User: What chemical problem does this site pose for a nanobody?

Model: The target, a plasmid stabilization system protein from Hyphomicrobiales, presents a largely helical surface where greasy side chains lie among charged ones. A binder has to cover the former without burying the latter unpartnered. Every structure and outcome here comes from a computer model, and none is a laboratory measurement.

User: Here are the sequences, numbered sequentially rather than by an antibody scheme.

Target: MQQLPVYYLREALSDIENIFAYVLKQSQSAVVAIRFVERIYNRCEKIGNAPSGGVKRDDLAQGIRLVPFEKTAVILYRIENQTVQITNIFAGGRDYAAILRHKENDDPV

Starting nanobody: QVQLVESGGGLVQAGGSLRLSCAASGSIISLYIRGWYRQAPGKQRELVAAITNKTDAYYADSVKGRFTLSRDNAKNTVYLQMNSLKPEDTAVYYCNVFTGKHYWGQGTQVTVSS

Predicted complex (target, then binder):
């Protein structure tokens, strides 16, 4: 298994920012929120060590793979041009399949 | 690669004020948490204040109401206004940027005498 560099798409970075803000608000602790985001980044980097290890989810979007994170969250990525590209991070039991279908149909109903 | 330069530390009497500055340079990504930590002799480094693009500033309880964190995006600089300083605020103050990694400045000494 070759290591691949890991890059974060704009929407994945926005997802991380939203998760940070949520955890900060709920915990009232920047230390807790920073450490949670550190764990997110660490998990994302590990995808680069074994990029084929994620579950294929072409039913959600072509080329998408999924790894779980801490029971209630998922990290979505694809492999392109010998890189891992993190596309989204969904947390808190969100229905990511419905969210992705709305984006694909370009109509959030 | 982010490089951080602190300034503004010094010696001040209790009740006085100081303003710390932290200018950032290098590759800045969209997600970052900018803030200040401090470390007094014999103590662990502690978070003092932090701010992101999406949240209000967070303050440690020990400084809330006395310290104000602000940013100047054009200069890529954050400021920590420290008012009503107490001897227990004496520490080396480090600016920090978190982008998945922590980047640290060299530290600036703040000494508050009684």
């Amino acid at each position: 298994m070759q290591q691949l560099p890991v890059y974060y798409l704009r929407e994945a970075l926005s997802d991380i920012e939203n998760i940070f803000a949520y955890v900060l608000k709920q915990s009232q602790s920047a230390v807790v929120a920073i450490r949670f985001v550190e764990r997110i980044y660490n998990r994302c980097e590990k995808i680069g060590n074994a990029p084929s290890g994620g579950v294929k989810r072409d039913d959600l979007a072509q080329g998408i793979r999924l790894v779980p994170f801490e029971k209630t969250a998922v990290i979505l990525y694809r492999i392109e041009n010998q890189t891992v590209q993190i596309t989204n991070i969904f947390a808190g039991g969100r229905d990511y399949a419905a969210i992705l279908r709305h984006k694909e149909n370009d109509d959030p109903v | 690669q982010v490089q951080l330069v602190e300034s503004g530390g010094g010696l001040v009497q209790a009740g006085g004020s100081l303003r710390l500055s932290c200018a950032a340079s290098g590759s800045i990504i969209s997600l970052y948490i900018r803030g200040w930590y401090r470390q007094a002799p014999g103590k662990q480094r502690e978070l003092v204040a932090a701010i992101t693009n999406k949240t209000d500033a967070y303050y440690a309880d020990s400084v809330k109401g006395r310290f104000t964190l602000s940013r100047d995006n054009a200069k890529n600089t954050v400021y920590l206004q420290m008012n009503s300083l107490k001897p227990e605020d004496t520490a080396v103050y480090y600016c920090n940027v978190f982008t998945g990694k922590h980047y640290w400045g060299q530290g600036t000494q703040v000494t508050v005498s009684s």

The first round swaps the binder's T99Y and G100R, in CDR3. What happens?

Model: Computed binding goes up sharply. Both old residues only graze target Y41. Now Y99 packs against target L13, while R100 lies on Y8 and Y41, hydrogen-bonds to the V6 backbone and forms a salt bridge with E45. Arginine's long stem and charged tip plausibly suit this aromatic, acidic patch, though the swaps share the credit. Both enter the working design.

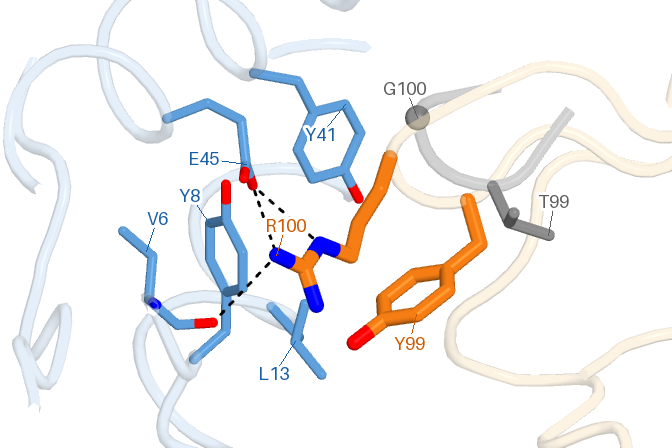
G100R and T99Y with target V6, Y8, L13, Y41 and E45; close-ups show old side chains gray, new ones orange and target residues blue. The close-ups each come from a single predicted structure, whose polar contacts are dashed; only those that persist from model to model count as bonds in the text.

User: What about Y58R in CDR2, with Y99V?

Model: The pair comes out far behind in the prediction and is dropped. Position 58 moves from target A30 to L24, bringing charge to a nonpolar patch. V99 loses target L13, probably for lack of reach.

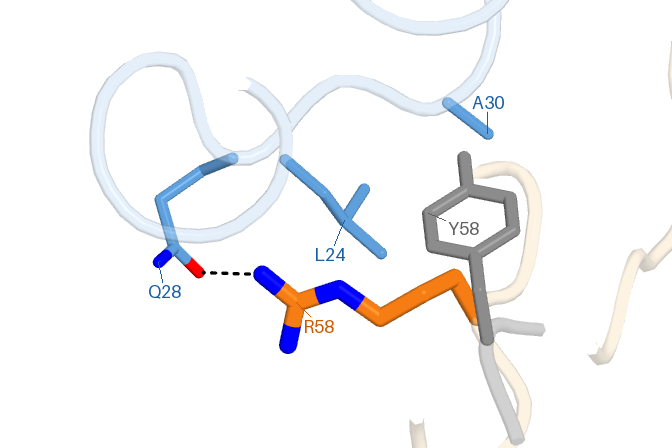
Y58R with target L24, Q28 and A30.

User: And I33A in CDR1, with T52I and Y58L?

Model: This is expected to be a much weaker binder. In the working design, I33 and T52 cover target F20, and Y58 touches A30. The variant has no reliable placement, so its contacts cannot tell us which swap matters.

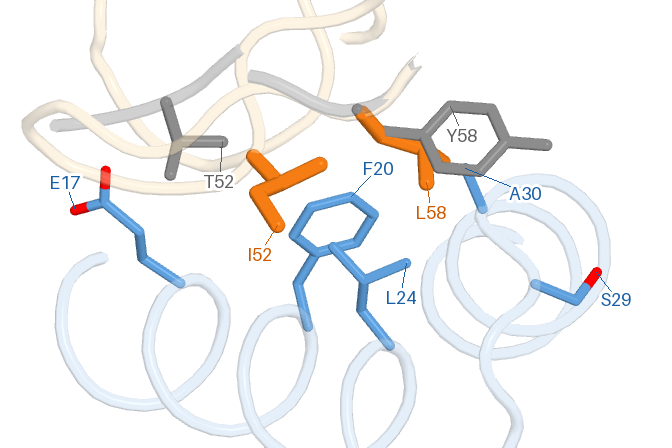
Y58L and T52I laid onto the earlier pose, with target E17, F20, L24 and A30.

User: How do I33V and Y99F fare?

Model: Computed binding goes down, so neither stays. V33 still meets target F20 and F99 still meets L13. The swaps remove a methyl group and a hydroxyl, but the contacts do not explain the loss.

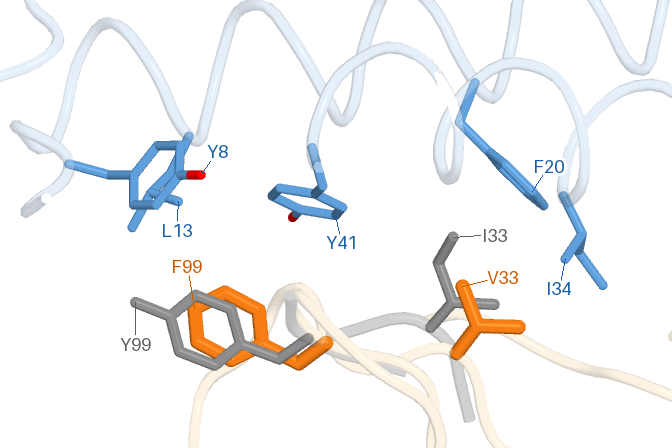
Y99F and I33V with target L13 and F20.

User: Next are L31K, T55G and Y58L.

Model: Together they are predicted to be deleterious. K31 loosens its hold on target L13, and G55 gives up threonine's packing on F20, A21 and L24. Binder K54 also loses target E17 and N18. L58 adds target L24 to A30, apparently too little to compensate.

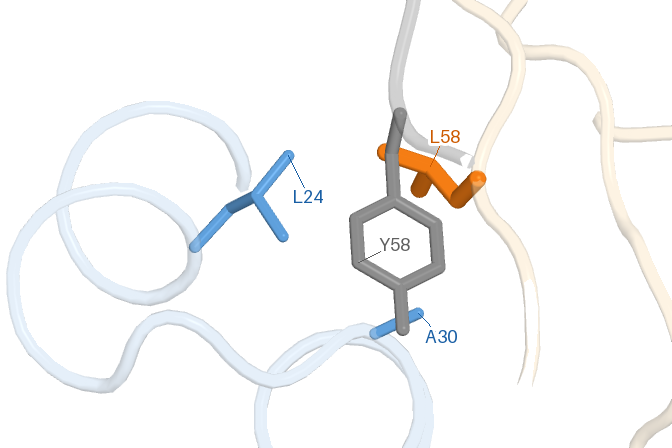
Y58L with target L24 and A30.

User: What do L31Y, T55N and F98G do?

Model: Computed binding falls steeply, and the model finds no convincing arrangement. L31 and T55 normally touch target L13 and the F20 patch, while F98 covers I34, V37, E38 and Y41. Removing that ring could leave a hollow, but it is not tested alone.

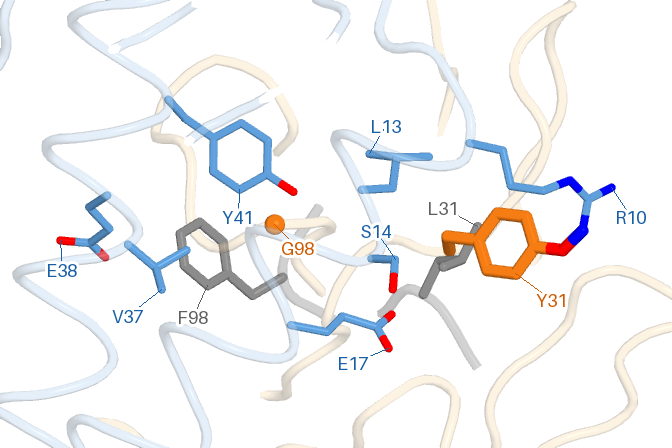
F98G and L31Y with target L13, E17, V37, E38 and Y41.

User: Suppose we combine L31K, N53S and F98L.

Model: That comes out ahead in the prediction, and all three join the working design. Where N53 only brushes target E17, S53 hydrogen-bonds to it through both backbone and side chain; a small hydroxyl is a natural partner for a carboxylate. L98 keeps target I34, V37 and Y41 but leaves the charged E38, and K31 retains L13. Binder Y99 gains target Y8, while R100 loses its bond to V6. No single swap can claim the gain.

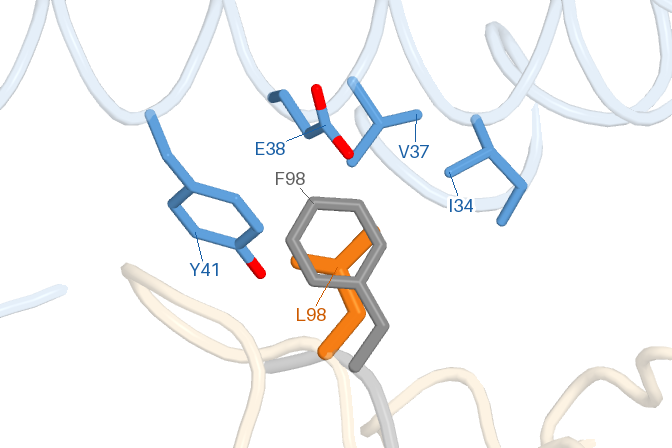
F98L with target I34, V37, E38 and Y41.

User: How about K31N and I33M?

Model: They are predicted to be neutral and are not kept. N31 only skims target L13, and M33 holds F20 while trading V37 for E17. Gains and losses at neighboring residues seem to cancel.

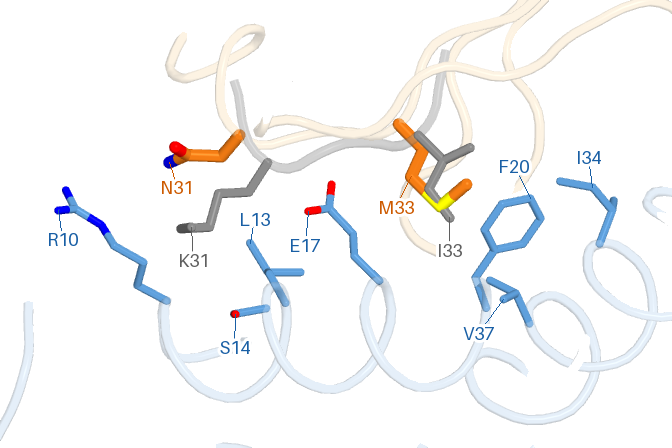
I33M and K31N with target L13, E17, F20 and V37.

User: And Y32P, A50L and Y99F?

Model: Computed binding holds level, so the working design stands. Position 32 stays marginal to target E17. L50 reaches target F20 and I34, which alanine hardly does, but binder L98 loses I34. F99 matches tyrosine's packing on target Y8, L13 and Y41, suggesting the hydroxyl is dispensable here.

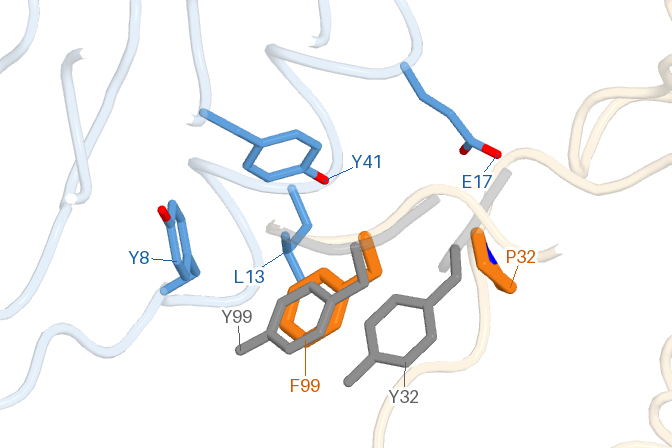
Y99F and Y32P with target Y8, L13, E17 and Y41.

User: What does I29M do alone, in CDR1?

Model: The prediction is essentially unchanged, and I29 stays. Methionine lets go of target L13, so isoleucine's contact there probably contributes little.

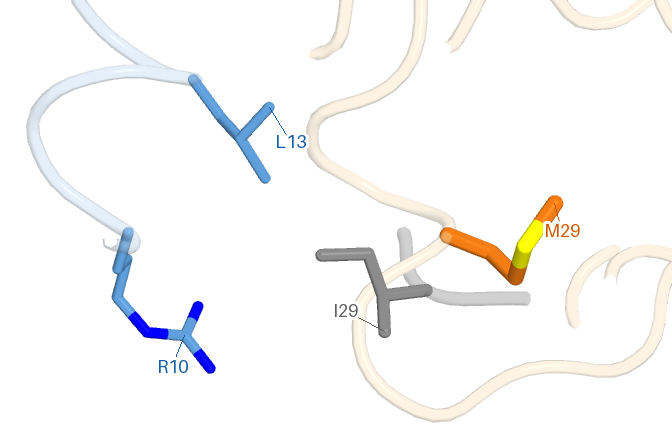
I29M with target R10 and L13.

User: Now Y58I with Y99E.

Model: A much weaker binder is expected. I58 keeps target F20 and L24 and adds A30, but E99 abandons Y8, L13 and Y41. A carboxylate is a poor substitute for a ring on that patch, making it the likelier cause. Binder K31 also ends up near the like charge of target R10.

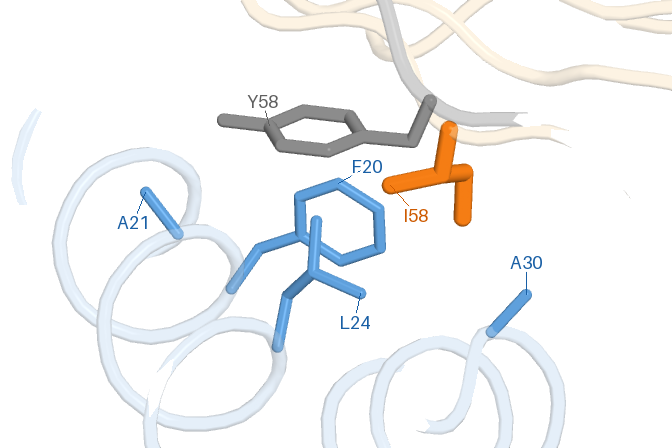
Y58I with target F20, A21, L24 and A30.

User: What about I29V, Y32Q and L98V?

Model: They come out behind in the prediction. V29 loses target L13, and Q32 remains as peripheral as tyrosine. V98 keeps target Y41 but loses I34 and V37. Since changes at 29 and 32 are tolerated in other rounds, the shortened 98 is the main suspect.

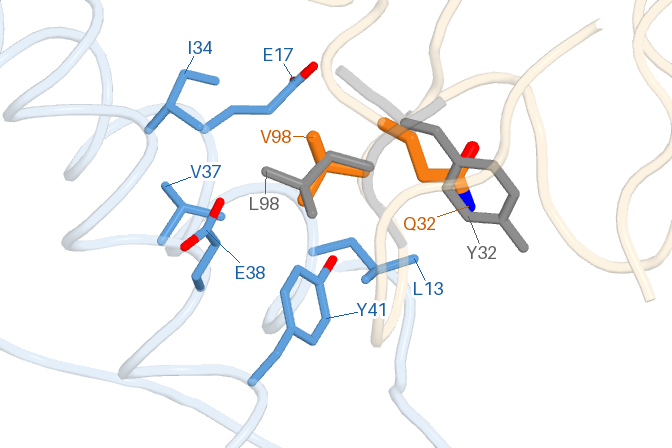
L98V and Y32Q with target L13, E17, I34, V37 and Y41.

User: How do A50F, S53K and H102Y fare?

Model: The set is predicted to be strongly deleterious. F50 spreads over target F20, L24 and I34, but K53 keeps only the backbone bond to E17, and Y102 packs on I34 and E38 without histidine's hydrogen bond to E38. Binder I29, K31 and L98 lose contacts too. The added bulk apparently cannot repay those losses.

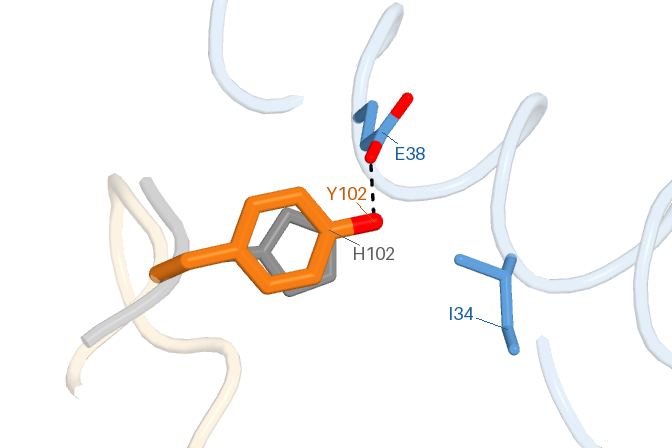
H102Y with target I34 and E38.

User: And I33D with R100W?

Model: Computed binding drops a long way, leaving no trustworthy pose. Aspartate would put charge where I33 covers target F20 and V37, and tryptophan cannot reproduce arginine's salt bridge to target E45. Either could be responsible.

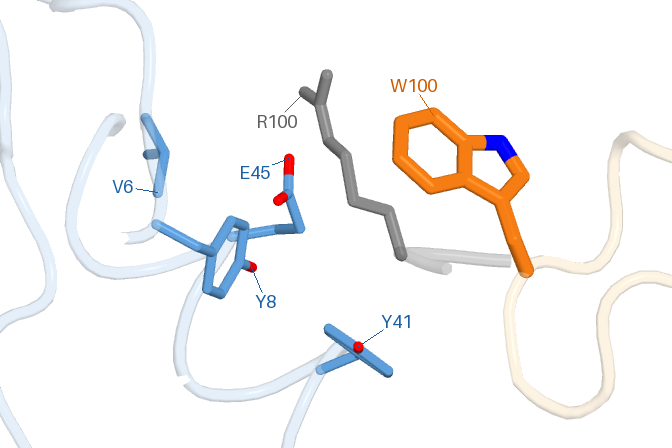
R100W laid onto the earlier pose, with target V6, Y8, Y41 and E45.

User: What does Y58G do alone?

Model: It is expected to be a stronger binder and becomes the working design. Tyrosine's packing on target F20 and L24 disappears, and glycine only skims L24 and A30. Yet framework residue L47 gains target V31, and binder A50 settles against F20 and I34. Removing the ring may let this face seat more closely. Arginine, leucine and isoleucine at 58 all appear in sets that fall behind, though never alone.

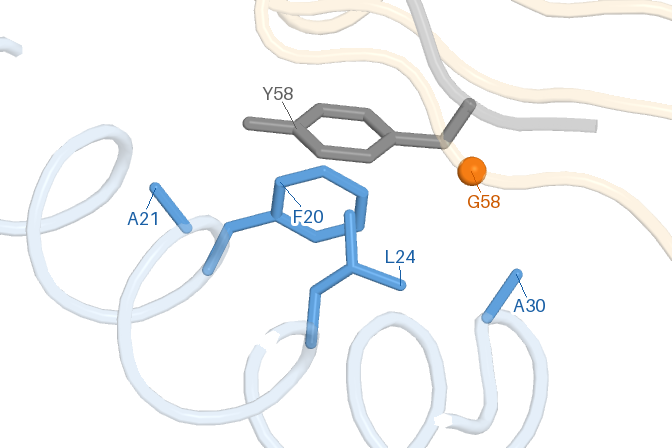
Y58G with target F20, A21, L24 and A30.

User: Next, I29S, K31I and T52N.

Model: The prediction puts them even with the working design, so they are left out. S29 slips from target L13, I31 keeps L13 while exchanging S14 for R10 and E17, and N52 adds a hydrogen bond to the E17 backbone. Binder Y99 loses target Y8 and Y41, perhaps offsetting the gains.

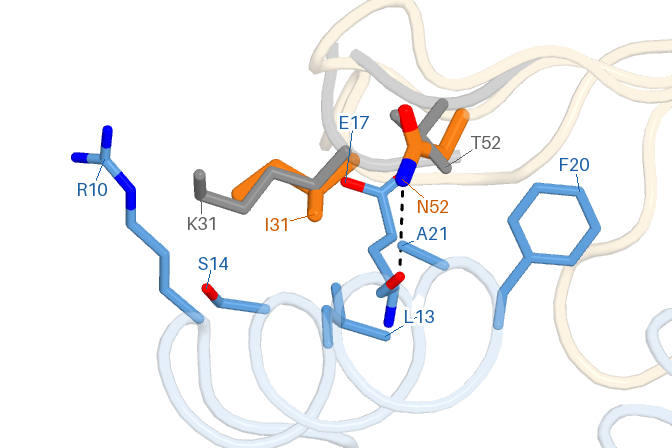
K31I and T52N with target R10, L13, S14, E17 and F20.

User: And Y32H?

Model: It is predicted to be neutral, and Y32 stays. Either ring only brushes target L13 and E17, which probably explains the indifference.

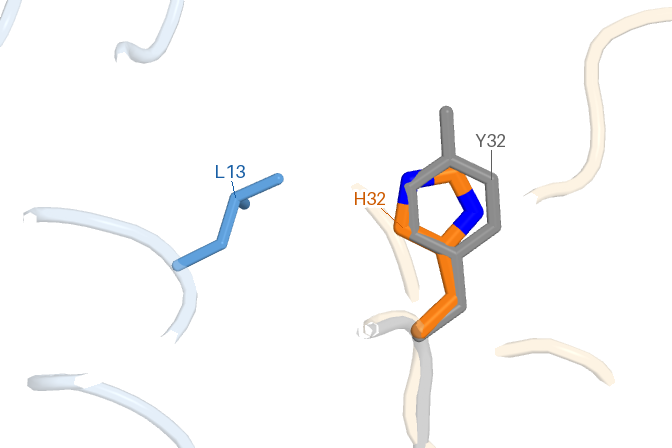
Y32H with target L13.

User: Which design is best overall?

Model: The one carrying L31K, N53S, Y58G, F98L, T99Y and G100R. It has a confidently modelled interface and is expected to bind far more strongly than the start.

Its sequence is: QVQLVESGGGLVQAGGSLRLSCAASGSIISKYIRGWYRQAPGKQRELVAAITSKTDAGYADSVKGRFTLSRDNAKNTVYLQMNSLKPEDTAVYYCNVLYRKHYWGQGTQVTVSS

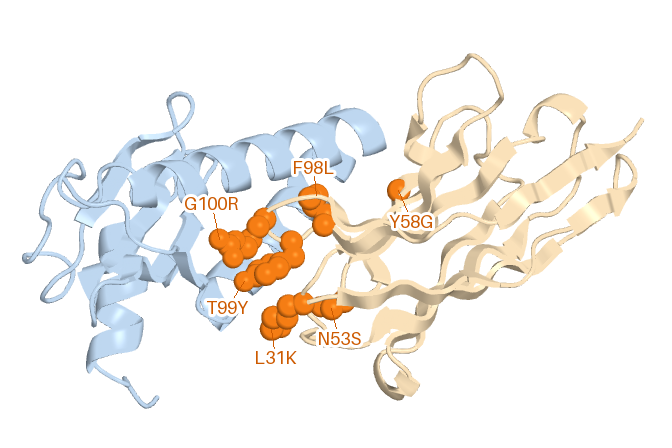
The final complex, target pale blue and binder pale orange, with side chains that differ from the start as orange spheres.

User: So what does this target want from a binder?

Model: In CDR3, the predictions favor an aromatic ring at 99 against target Y8, L13 and Y41, arginine at 100 reaching E45, leucine at 98 over V37 and Y41, and histidine at 102 bonding to E38. They also favor a small hydrogen-bonding residue at 53 for target E17, a nonpolar 33 such as isoleucine on F20, and glycine at 58, with L47 and A50 lying against the neighboring hydrophobic surface. Positions 29, 31 and 32 look more forgiving.

Most of these preferences are inferred from grouped swaps. With that caution, the predictions argue against acidic residues at 33 or 99, side chains too short to reach at 33, 98 or 99, bulk at 58, and trading the polar partners of target E17, E38 and E45 for extra packing.